The binder covers a largely helical face of a bacterial transposon-transfer assisting protein, where a patch of hydrophobic side chains lies beside a loop rich in glutamates.

The target's sequence is: MNTFTNDEINLMCIYTTGTKDGLTDALTAMREYLEPEETELRDLTDSVLEKLEALSDEDFAKLELFPDFDE

The starting binder, an antibody Fv, is: VH: QVQLVQSGAEVKKPGASVKVSCKASGYTFTRRYIHWVRQAPGQGLEWMGYIYPGDGDTKYAQNFQDRVTMTRDTSISTAYMELSRLRSDDTAVYYCAREVRYLPMSKIDYWGQGTTVTVSS VL: DIVMSQSPSSLSASVGDRVTITCKSSQSINYGGRRIANLAWYQQKPGKSPKLLIYWVTFRKSGVPDRFSGSGSGTDFTLTISSLQPEDFATYYCQQMYSGYTFGQGTKLEIK

Folding the sequences together gives this model.
């Protein structure tokens, strides 16, 4: 139903810590640093946030995001 | 809208010091890092260090550590880079550039126009 | 301590050509095995300051034409210009910001 584009997956891989709520919080915080002219990154972030809101925690857990920081 | 405007060209003798300014506009100066990068004639980009204008914290590249000082004046949104004990191989264009940090990532998105420093005897 | 090596050092190509420039790091710069890294590409025209093209490997800065794209992970990164235009004559630099702030030595692109 809600499929993520490759750019959306890449953005989620950058910010995920393993949970939907953690990712949502990280993206929301990052969004606050965007300059007005960064419309493409803002729209991408808003698209991810909207799709995450519609996604259950169960379906989120099925995504292959790699939050491993090599430790 | 974001703009970094640097001071004009300098001609110096070996052993002197140079101080280059970088005036920022179009954003909150104290919330973004300022990097200094130089480029010798016909050569690539060499990172020198950064300053965080909010608290004045600095980090310098190892090969400049003993000769470079980066400062700022927040009342006029201006960053400074001073290089001492100049040598002829310090002849270069010196750039300031803004870094925005989006933890854990960052980007350097705007550059000043560059300041040519010529060191000759 | 991370060395960034670009290849080729220079190249000539014709308008309309597909151009590929590579950048190799001396060690992996991925975050935790992710395929995303804090890696940027810059364009510099003679007498001008560098201009950001691509950040975080694949993300185009606002206003950069879509013929510019980035890819790669780990140690191997690529900037591609899909259809070379006359205004793309420039030197291109990669930069990592994972550990320190090191630039590649540059790739000079000449248009025939």
């Amino acid at each position: 139903m809600n499929t993520f584009t490759n750019d959306e997956i890449n953005l989620m891989c950058i910010y995920t810590t393993g949970t939907k709520d953690g990712l949502t919080d990280a993206l929301t915080a990052m969004r606050e640093y965007l300059e007005p002219e960064e419309t493409e990154l803002r729209d991408l972030t808003d698209s991810v946030l909207e799709k995450l809101e519609a996604l259950s925690d169960e379906d989120f857990a099925k995504l292959e995001l790699f939050p491993d920081f090599d430790e | 809208q974001v703009q970094l405007v640097q001071s004009g060209a300098e001609v110096k003798k070996p052993g002197a010091s140079v101080k280059v300014s970088c005036k920022a506009s179009g954003y909150t100066f104290t919330r973004r890092y300022i990097h200094w990068v130089r480029q010798a004639p016909g050569q690539g980009l060499e990172w020198m260090g950064y300053i965080y204008p909010g608290d004045g914290d600095t980090k310098y590249a190892q090969n400049f550590q003993d000769r470079v000082t980066m400062t700022r004046d927040t009342s006029i949104s201006t960053a400074y880079m001073e290089l001492s004990r100049l040598r002829s191989d310090d002849t270069a264009v010196y750039y300031c550039a803004r870094e925005v940090r989006y933890l854990p990532m960052s980007k350097i998105d705007y550059w000043g126009q560059g300041t040519t420093v010529t060191v000759s005897s | 301590d991370i060395v960034m090596s670009q290849s080729p050092s220079s190249l000539s190509a014709s308008v309309g050509d597909r151009v590929t420039i590579t950048c190799k790091s001396s060690q992996s710069i991925n975050y935790g095995g992710r395929r995303i890294a804090n890696l940027a590409w810059y364009q510099q025209k003679p007498g001008k300051s560098p201009k950001l093209l691509i950040y975080w490997v694949t993300f185009r800065k606002s206003g950069v034409p879509d013929r510019f794209s980035g890819s790669g992970s780990g140690t191997d990164f690529t900037l591609t210009i899909s259809s070379l235009q006359p205004e793309d004559f420039a030197t291109y630099y990669c930069q990592q910001m994972y550990s320190g702030y090191t630039f590649g030595q540059g790739t000079k692109l000449e248009i025939k």

Binder residues are labelled heavy or light and numbered sequentially along each chain; unlabelled residues belong to the target. The patch includes L11, I14, Y15, L41 and L44, and the loop carries E35, E37 and E38. Each mutant is made from and compared with the template, the best design so far. All structures and binding outcomes here are predicted rather than measured.

Introduce heavy R32->Y + light I36->Y and what you get is a predicted decline in binding. The arginine forms a salt bridge with E35 and a hydrogen bond to the Y33 backbone, whereas its replacement only grazes Y33. Light Y36 keeps the isoleucine's contact with I14 but loses N10. The lost polar bonds are a plausible cost, though either mutation could be responsible.

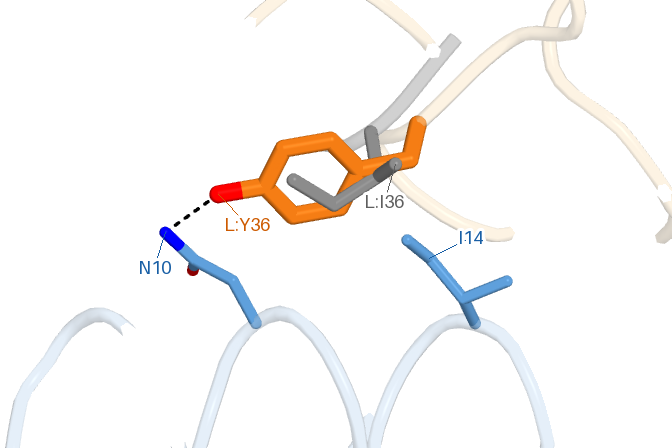
Light I36->Y beside N10 and I14, with the old side chain gray, the new one orange and target residues blue. Dashes in these pictures mark polar contacts in a single prediction; the text counts only contacts that most of the models share.

Predicted binding under heavy R98->Y is impaired. The arginine lies against E35 and pairs with its charge, while tyrosine merely brushes E37. The acidic loop appears to prefer a cation here.

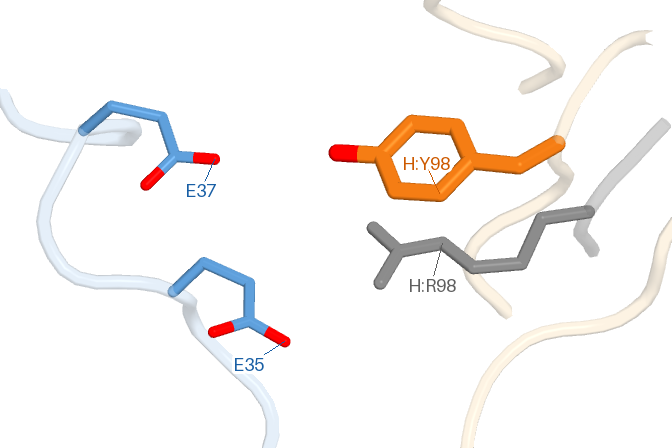
Heavy R98->Y with target E35 and E37.

Carrying heavy R32->Q + light S62->Q, the Fv is expected to be a stronger binder than the template. Heavy Q32 gives up the salt bridge and the bond to Y33, but rests against E35 and hydrogen-bonds to it. Light S62 scarcely reaches the target, whereas the longer glutamine lies along E40 and bonds to T39 and to the backbones of T39 and E40. That reach may supply the gain, though the mutations are not tested apart. Both enter the template.

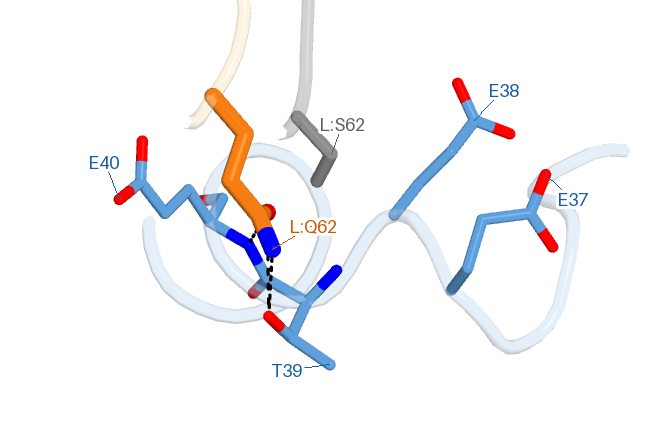
Light S62->Q with target E37, E38, T39 and E40.

With heavy D109->N, the mutant is predicted to bind worse than the template. The aspartate sits close to the like charges of E37 and E38, and asparagine makes no lasting contact. Removing that repulsion would ordinarily help, so the contacts leave this result unexplained.

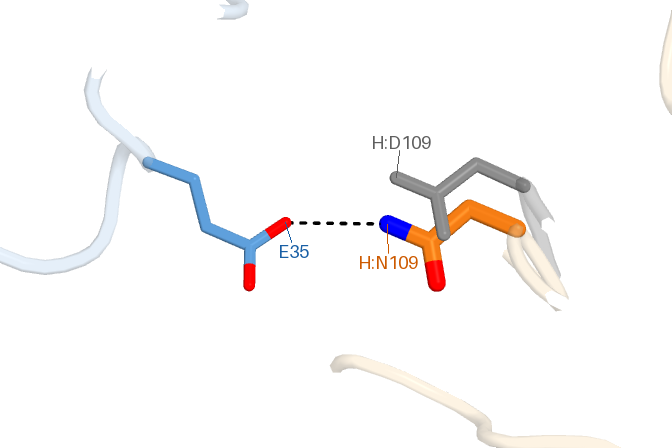
Heavy D109->N with target E35.

Heavy R101->P + light R35->G makes for a far worse binder in the prediction. Neither arginine has much contact with the target, and proline adds packing against Y33. Yet the binder shifts, and heavy Q32, R98 and Y102 each lose a contact with the acidic loop. Proline restricts a backbone and glycine loosens it, so altered binding loops are a possible cause.

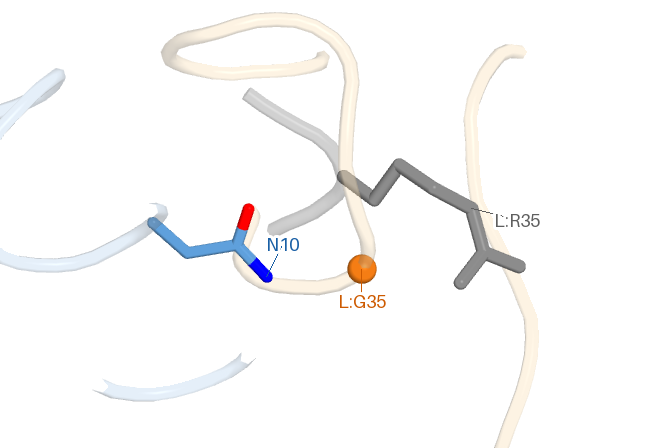
Light R35->G near target N10, with the old binder laid onto the new pose.

Introduce light T58->V + light F59->Y and the result is a steep decline in computed binding. In the template, the threonine hydrogen-bonds to N10 and the phenylalanine nestles among N10, L11, I14 and L44. The mutant cannot be placed reliably on the target. A hydroxyl may be unwelcome in that mostly nonpolar site, but this pair cannot assign the blame.

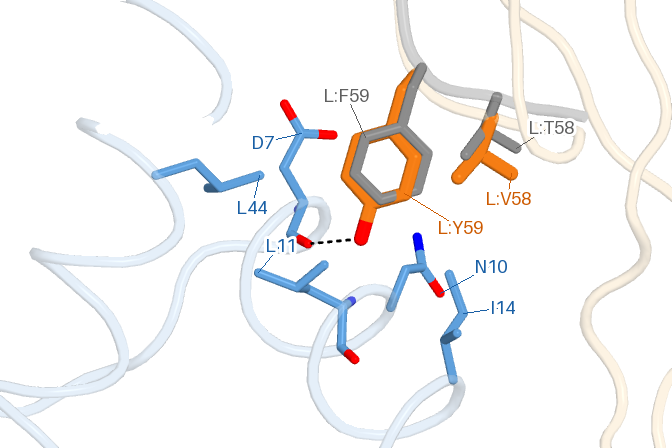
Light T58->V + light F59->Y with target N10, L11, I14 and L44.

Modelled binding under light R34->K is roughly preserved, and the template keeps its arginine. Lysine loses the packing against I14 and P67, but retains hydrogen bonds to the C13 and T16 backbones and adds one to that of I14. A long, positively charged donor of either kind seems to serve.

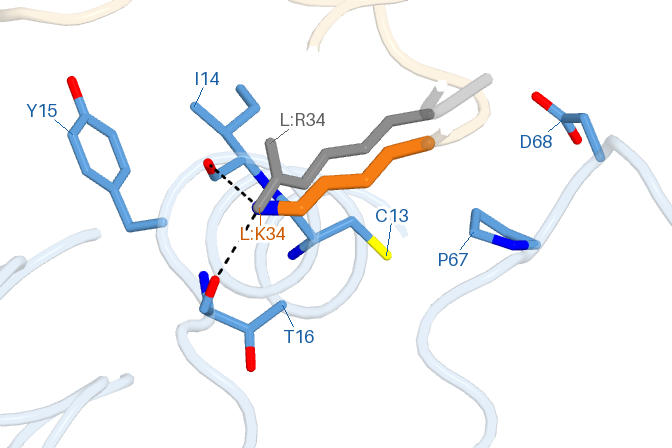
Light R34->K with target C13, I14, T16 and P67.

Carrying heavy R98->Y + light G33->K, the Fv is predicted to be weaker than the template. Tyrosine offers E35 a hydrogen bond in place of salt bridges to E35 and E37. The lysine, replacing a glycine with no stable contact, only skims F66 and F69. As with the tyrosine alone, lost charge pairing is the likely cost.

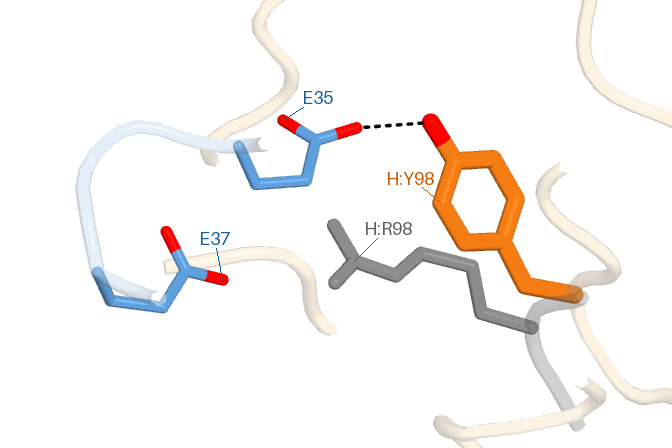
Heavy R98->Y beside target E35 and E37.

With heavy R98->D + light R34->V, the mutant is computed to bind far worse than the template. Aspartate forfeits the salt bridges and carries the same charge as the acidic loop. Valine touches C13, but its side chain cannot donate the arginine's hydrogen bonds. The binder shifts, plausibly because separate polar anchors are released together.

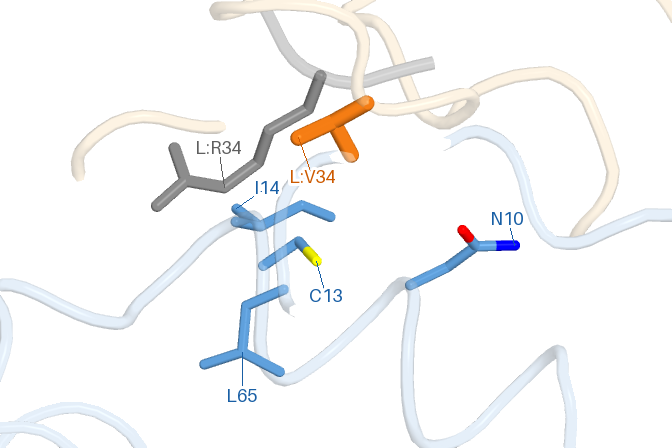
Light R34->V near target N10, C13 and I14, with the old binder laid onto the new pose.

Light R34->W + light R35->Y makes for a worse predicted binder. Tryptophan lies against C13 and T16 without the arginine's bonds to their backbones, while light position 35 has no settled contact before or after. Aromatic bulk seems a poor substitute for those hydrogen bonds.

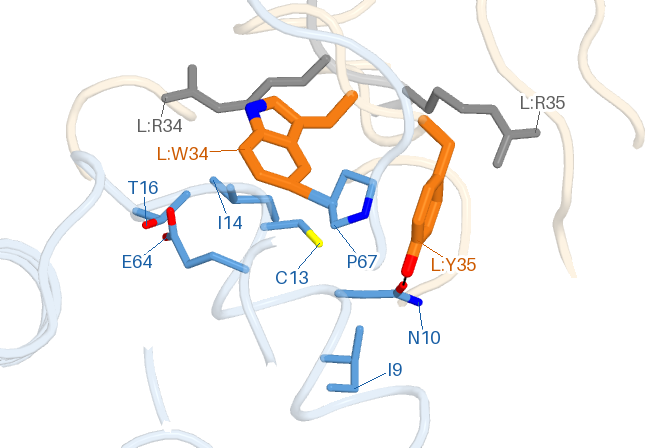
Light R34->W + light R35->Y with target C13, I14, T16 and P67.

Introduce heavy V100->T + light Q62->S and predicted binding declines. Heavy position 100 is marginal to the interface with either side chain. Serine still meets E40 but loses the glutamine's hydrogen bonds, and heavy R98 no longer packs against E35. This supports a role for glutamine's reach without isolating it.

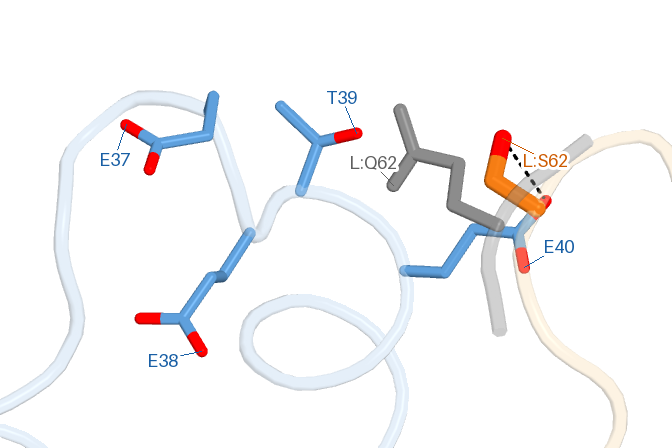
Light Q62->S with target E37, E38, T39 and E40.

Computed binding under light F59->A is severely impaired. Alanine removes the ring that contacts N10, L11, I14 and L44, and no dependable binding arrangement emerges. As a lone mutation, it points to the phenylalanine as a hydrophobic anchor.

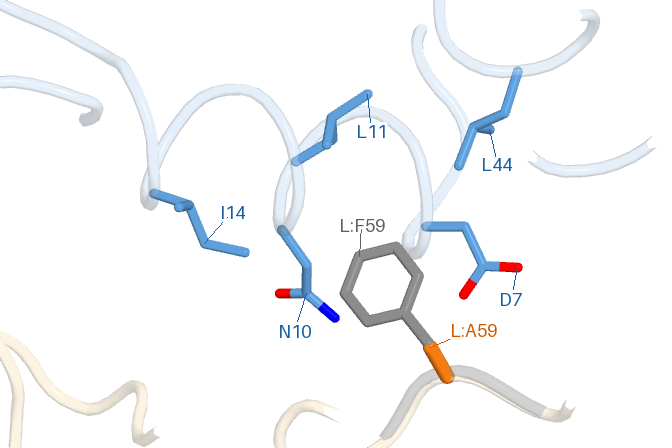
Light F59->A, laid onto the earlier design's pose, with target N10, L11, I14 and L44.

Carrying light F59->I, the Fv is expected to be far weaker than the template. Isoleucine is hydrophobic, but branched where phenylalanine is flat, and again the binder's placement is uncertain. Taken with alanine and tyrosine, it suggests that the site selects for the size and shape of a plain aromatic ring.

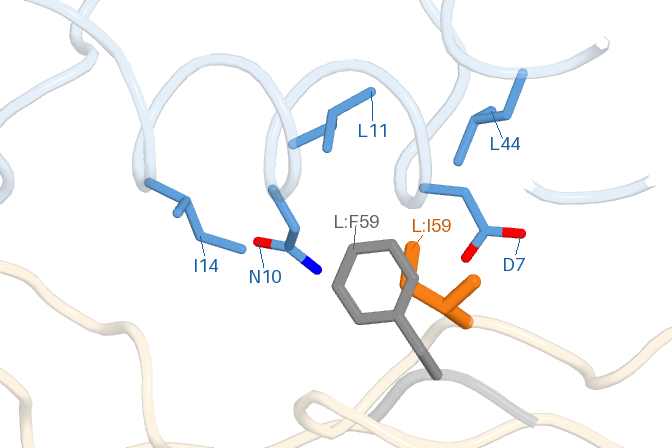
Light F59->I with target N10, L11, I14 and L44.

With heavy Y110->F + light T58->V, the mutant is predicted to bind better than the template. Each mutation removes a hydroxyl. Heavy position 110 remains at the fringe of E37, while valine trades threonine's hydrogen bond to N10 for packing against it. The contacts do not reveal which change helps, but valine's acceptance here implicates light F59->Y in the earlier pairing. Both new mutations are carried forward.

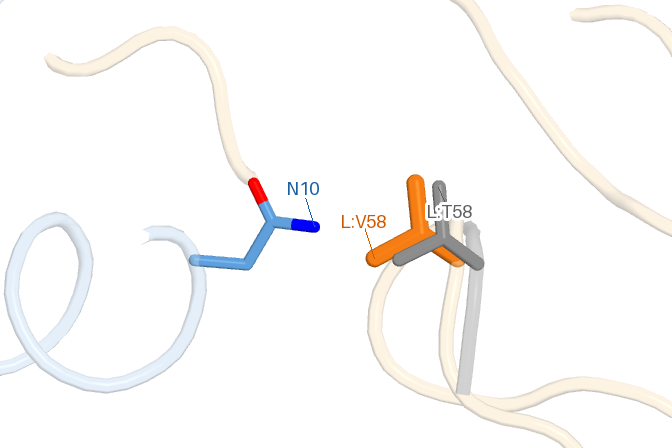
Light T58->V with target N10.

Light Y55->W makes for a better predicted binder and joins the template. At this framework position tyrosine hardly reaches L41, whereas the larger indole packs against it. Heavy Y102 also gains a hydrogen bond to the E35 backbone. Fuller coverage of the hydrophobic patch is a reasonable explanation.

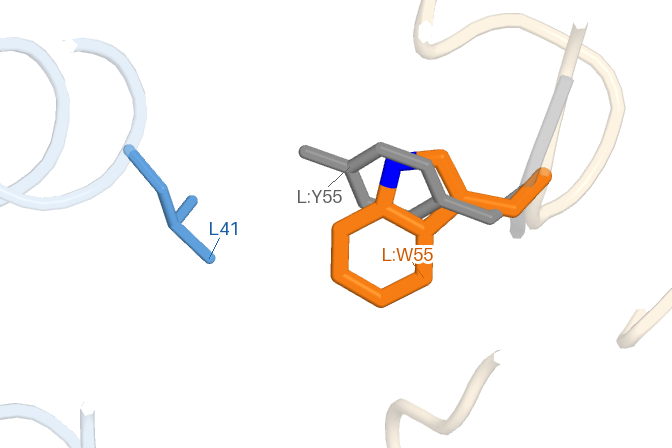
Light Y55->W with target L41.

Introduce heavy V100->Y + light I36->F and what you get is a large decline in modelled binding. Both rings add contacts: tyrosine engages Y33 and E35 where valine only skirts the acidic loop, and phenylalanine reaches C13 as well as I14. However, heavy Q32 loses its bond to E35, heavy R98 its salt bridge to E37, and heavy Y102 its packing against Y33. The extra bulk may displace more valuable interactions.

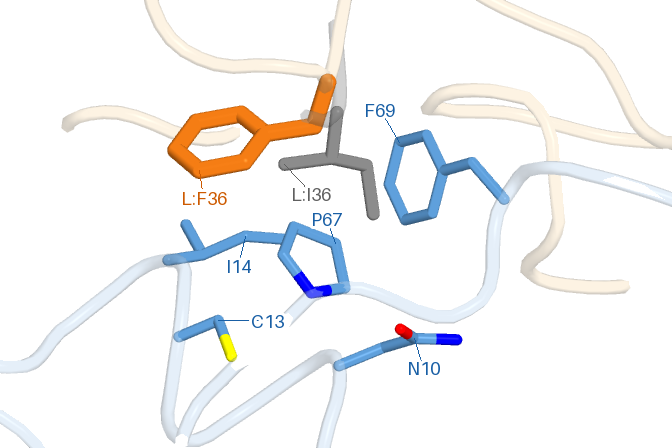
Light I36->F with target N10, C13 and I14.

Predicted binding under heavy Y27->V is essentially preserved, and the template is unchanged. Either side chain makes only glancing contact with E35, consistent with a peripheral position.

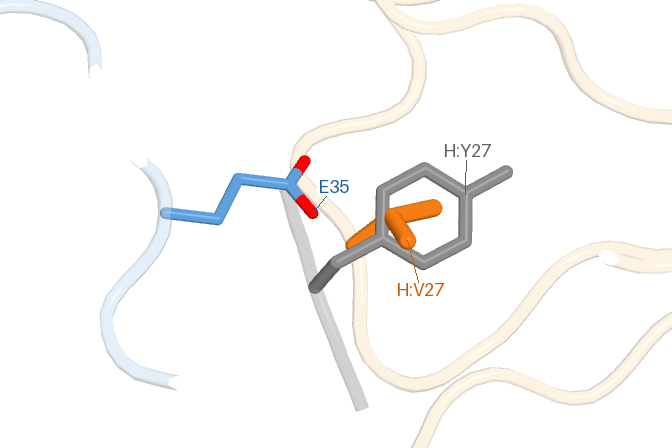
Heavy Y27->V with target E35.

Carrying heavy K107->I + light Q62->S, the Fv is expected to be a far weaker binder than the template. Isoleucine abolishes the salt bridge to E38. Serine bonds to E40 but lacks glutamine's hold on the backbones of E37, T39 and E40, and heavy R98 also loses its pairing with E35. The grip on the acidic loop appears to loosen broadly, with each mutation's share unknown.

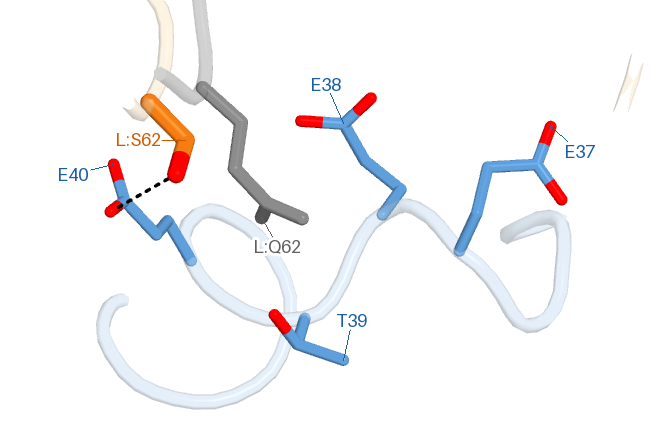
Light Q62->S beside target E37, E38, T39 and E40.

The best design overall carries heavy R32->Q + heavy Y110->F + light Y55->W + light T58->V + light S62->Q. It is predicted to bind far better than the starting Fv, through a confidently modelled interface.

Its sequence is: VH: QVQLVQSGAEVKKPGASVKVSCKASGYTFTRQYIHWVRQAPGQGLEWMGYIYPGDGDTKYAQNFQDRVTMTRDTSISTAYMELSRLRSDDTAVYYCAREVRYLPMSKIDFWGQGTTVTVSS VL: DIVMSQSPSSLSASVGDRVTITCKSSQSINYGGRRIANLAWYQQKPGKSPKLLIWWVVFRKQGVPDRFSGSGSGTDFTLTISSLQPEDFATYYCQQMYSGYTFGQGTKLEIK

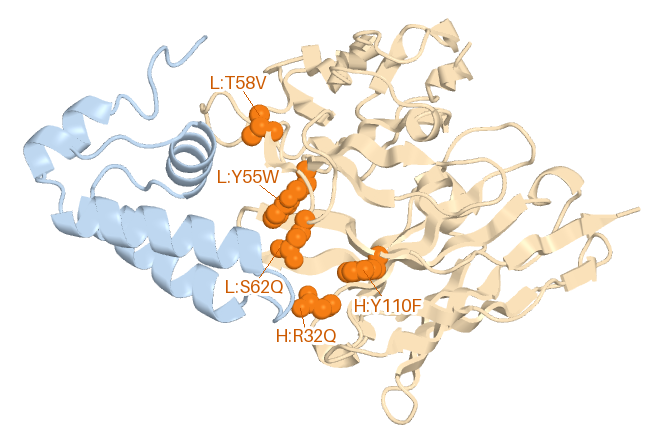
The final complex, with the target pale blue, the binder pale orange and side chains that differ from the start as orange spheres.

On the hydrophobic patch, the predictions favor closely fitted nonpolar side chains: phenylalanine at light 59 against L11, I14 and L44, and tryptophan at light 55 over L41. Heavy Y102, P104 and M105 and light W56 supply further packing, though none is varied. Valine at light 58 and phenylalanine at heavy 110 are favored as a pair.

Around the patch, they favor cations and long hydrogen-bond donors: arginine at heavy 98 for E35 and E37, probably lysine at heavy 107 for E38, and arginine or lysine at light 34 for the backbone from C13 to T16. Glutamines at heavy 32 and light 62, introduced together, hold either end of the acidic loop.

The predictions argue against replacing light F59, removing the charge of heavy R98, or turning heavy D109 into asparagine despite its apparent repulsion. Paired mutations also caution against proline and glycine at heavy 101 and light 35, and against large rings at heavy 100 and light 36, where new contacts come at the expense of established ones.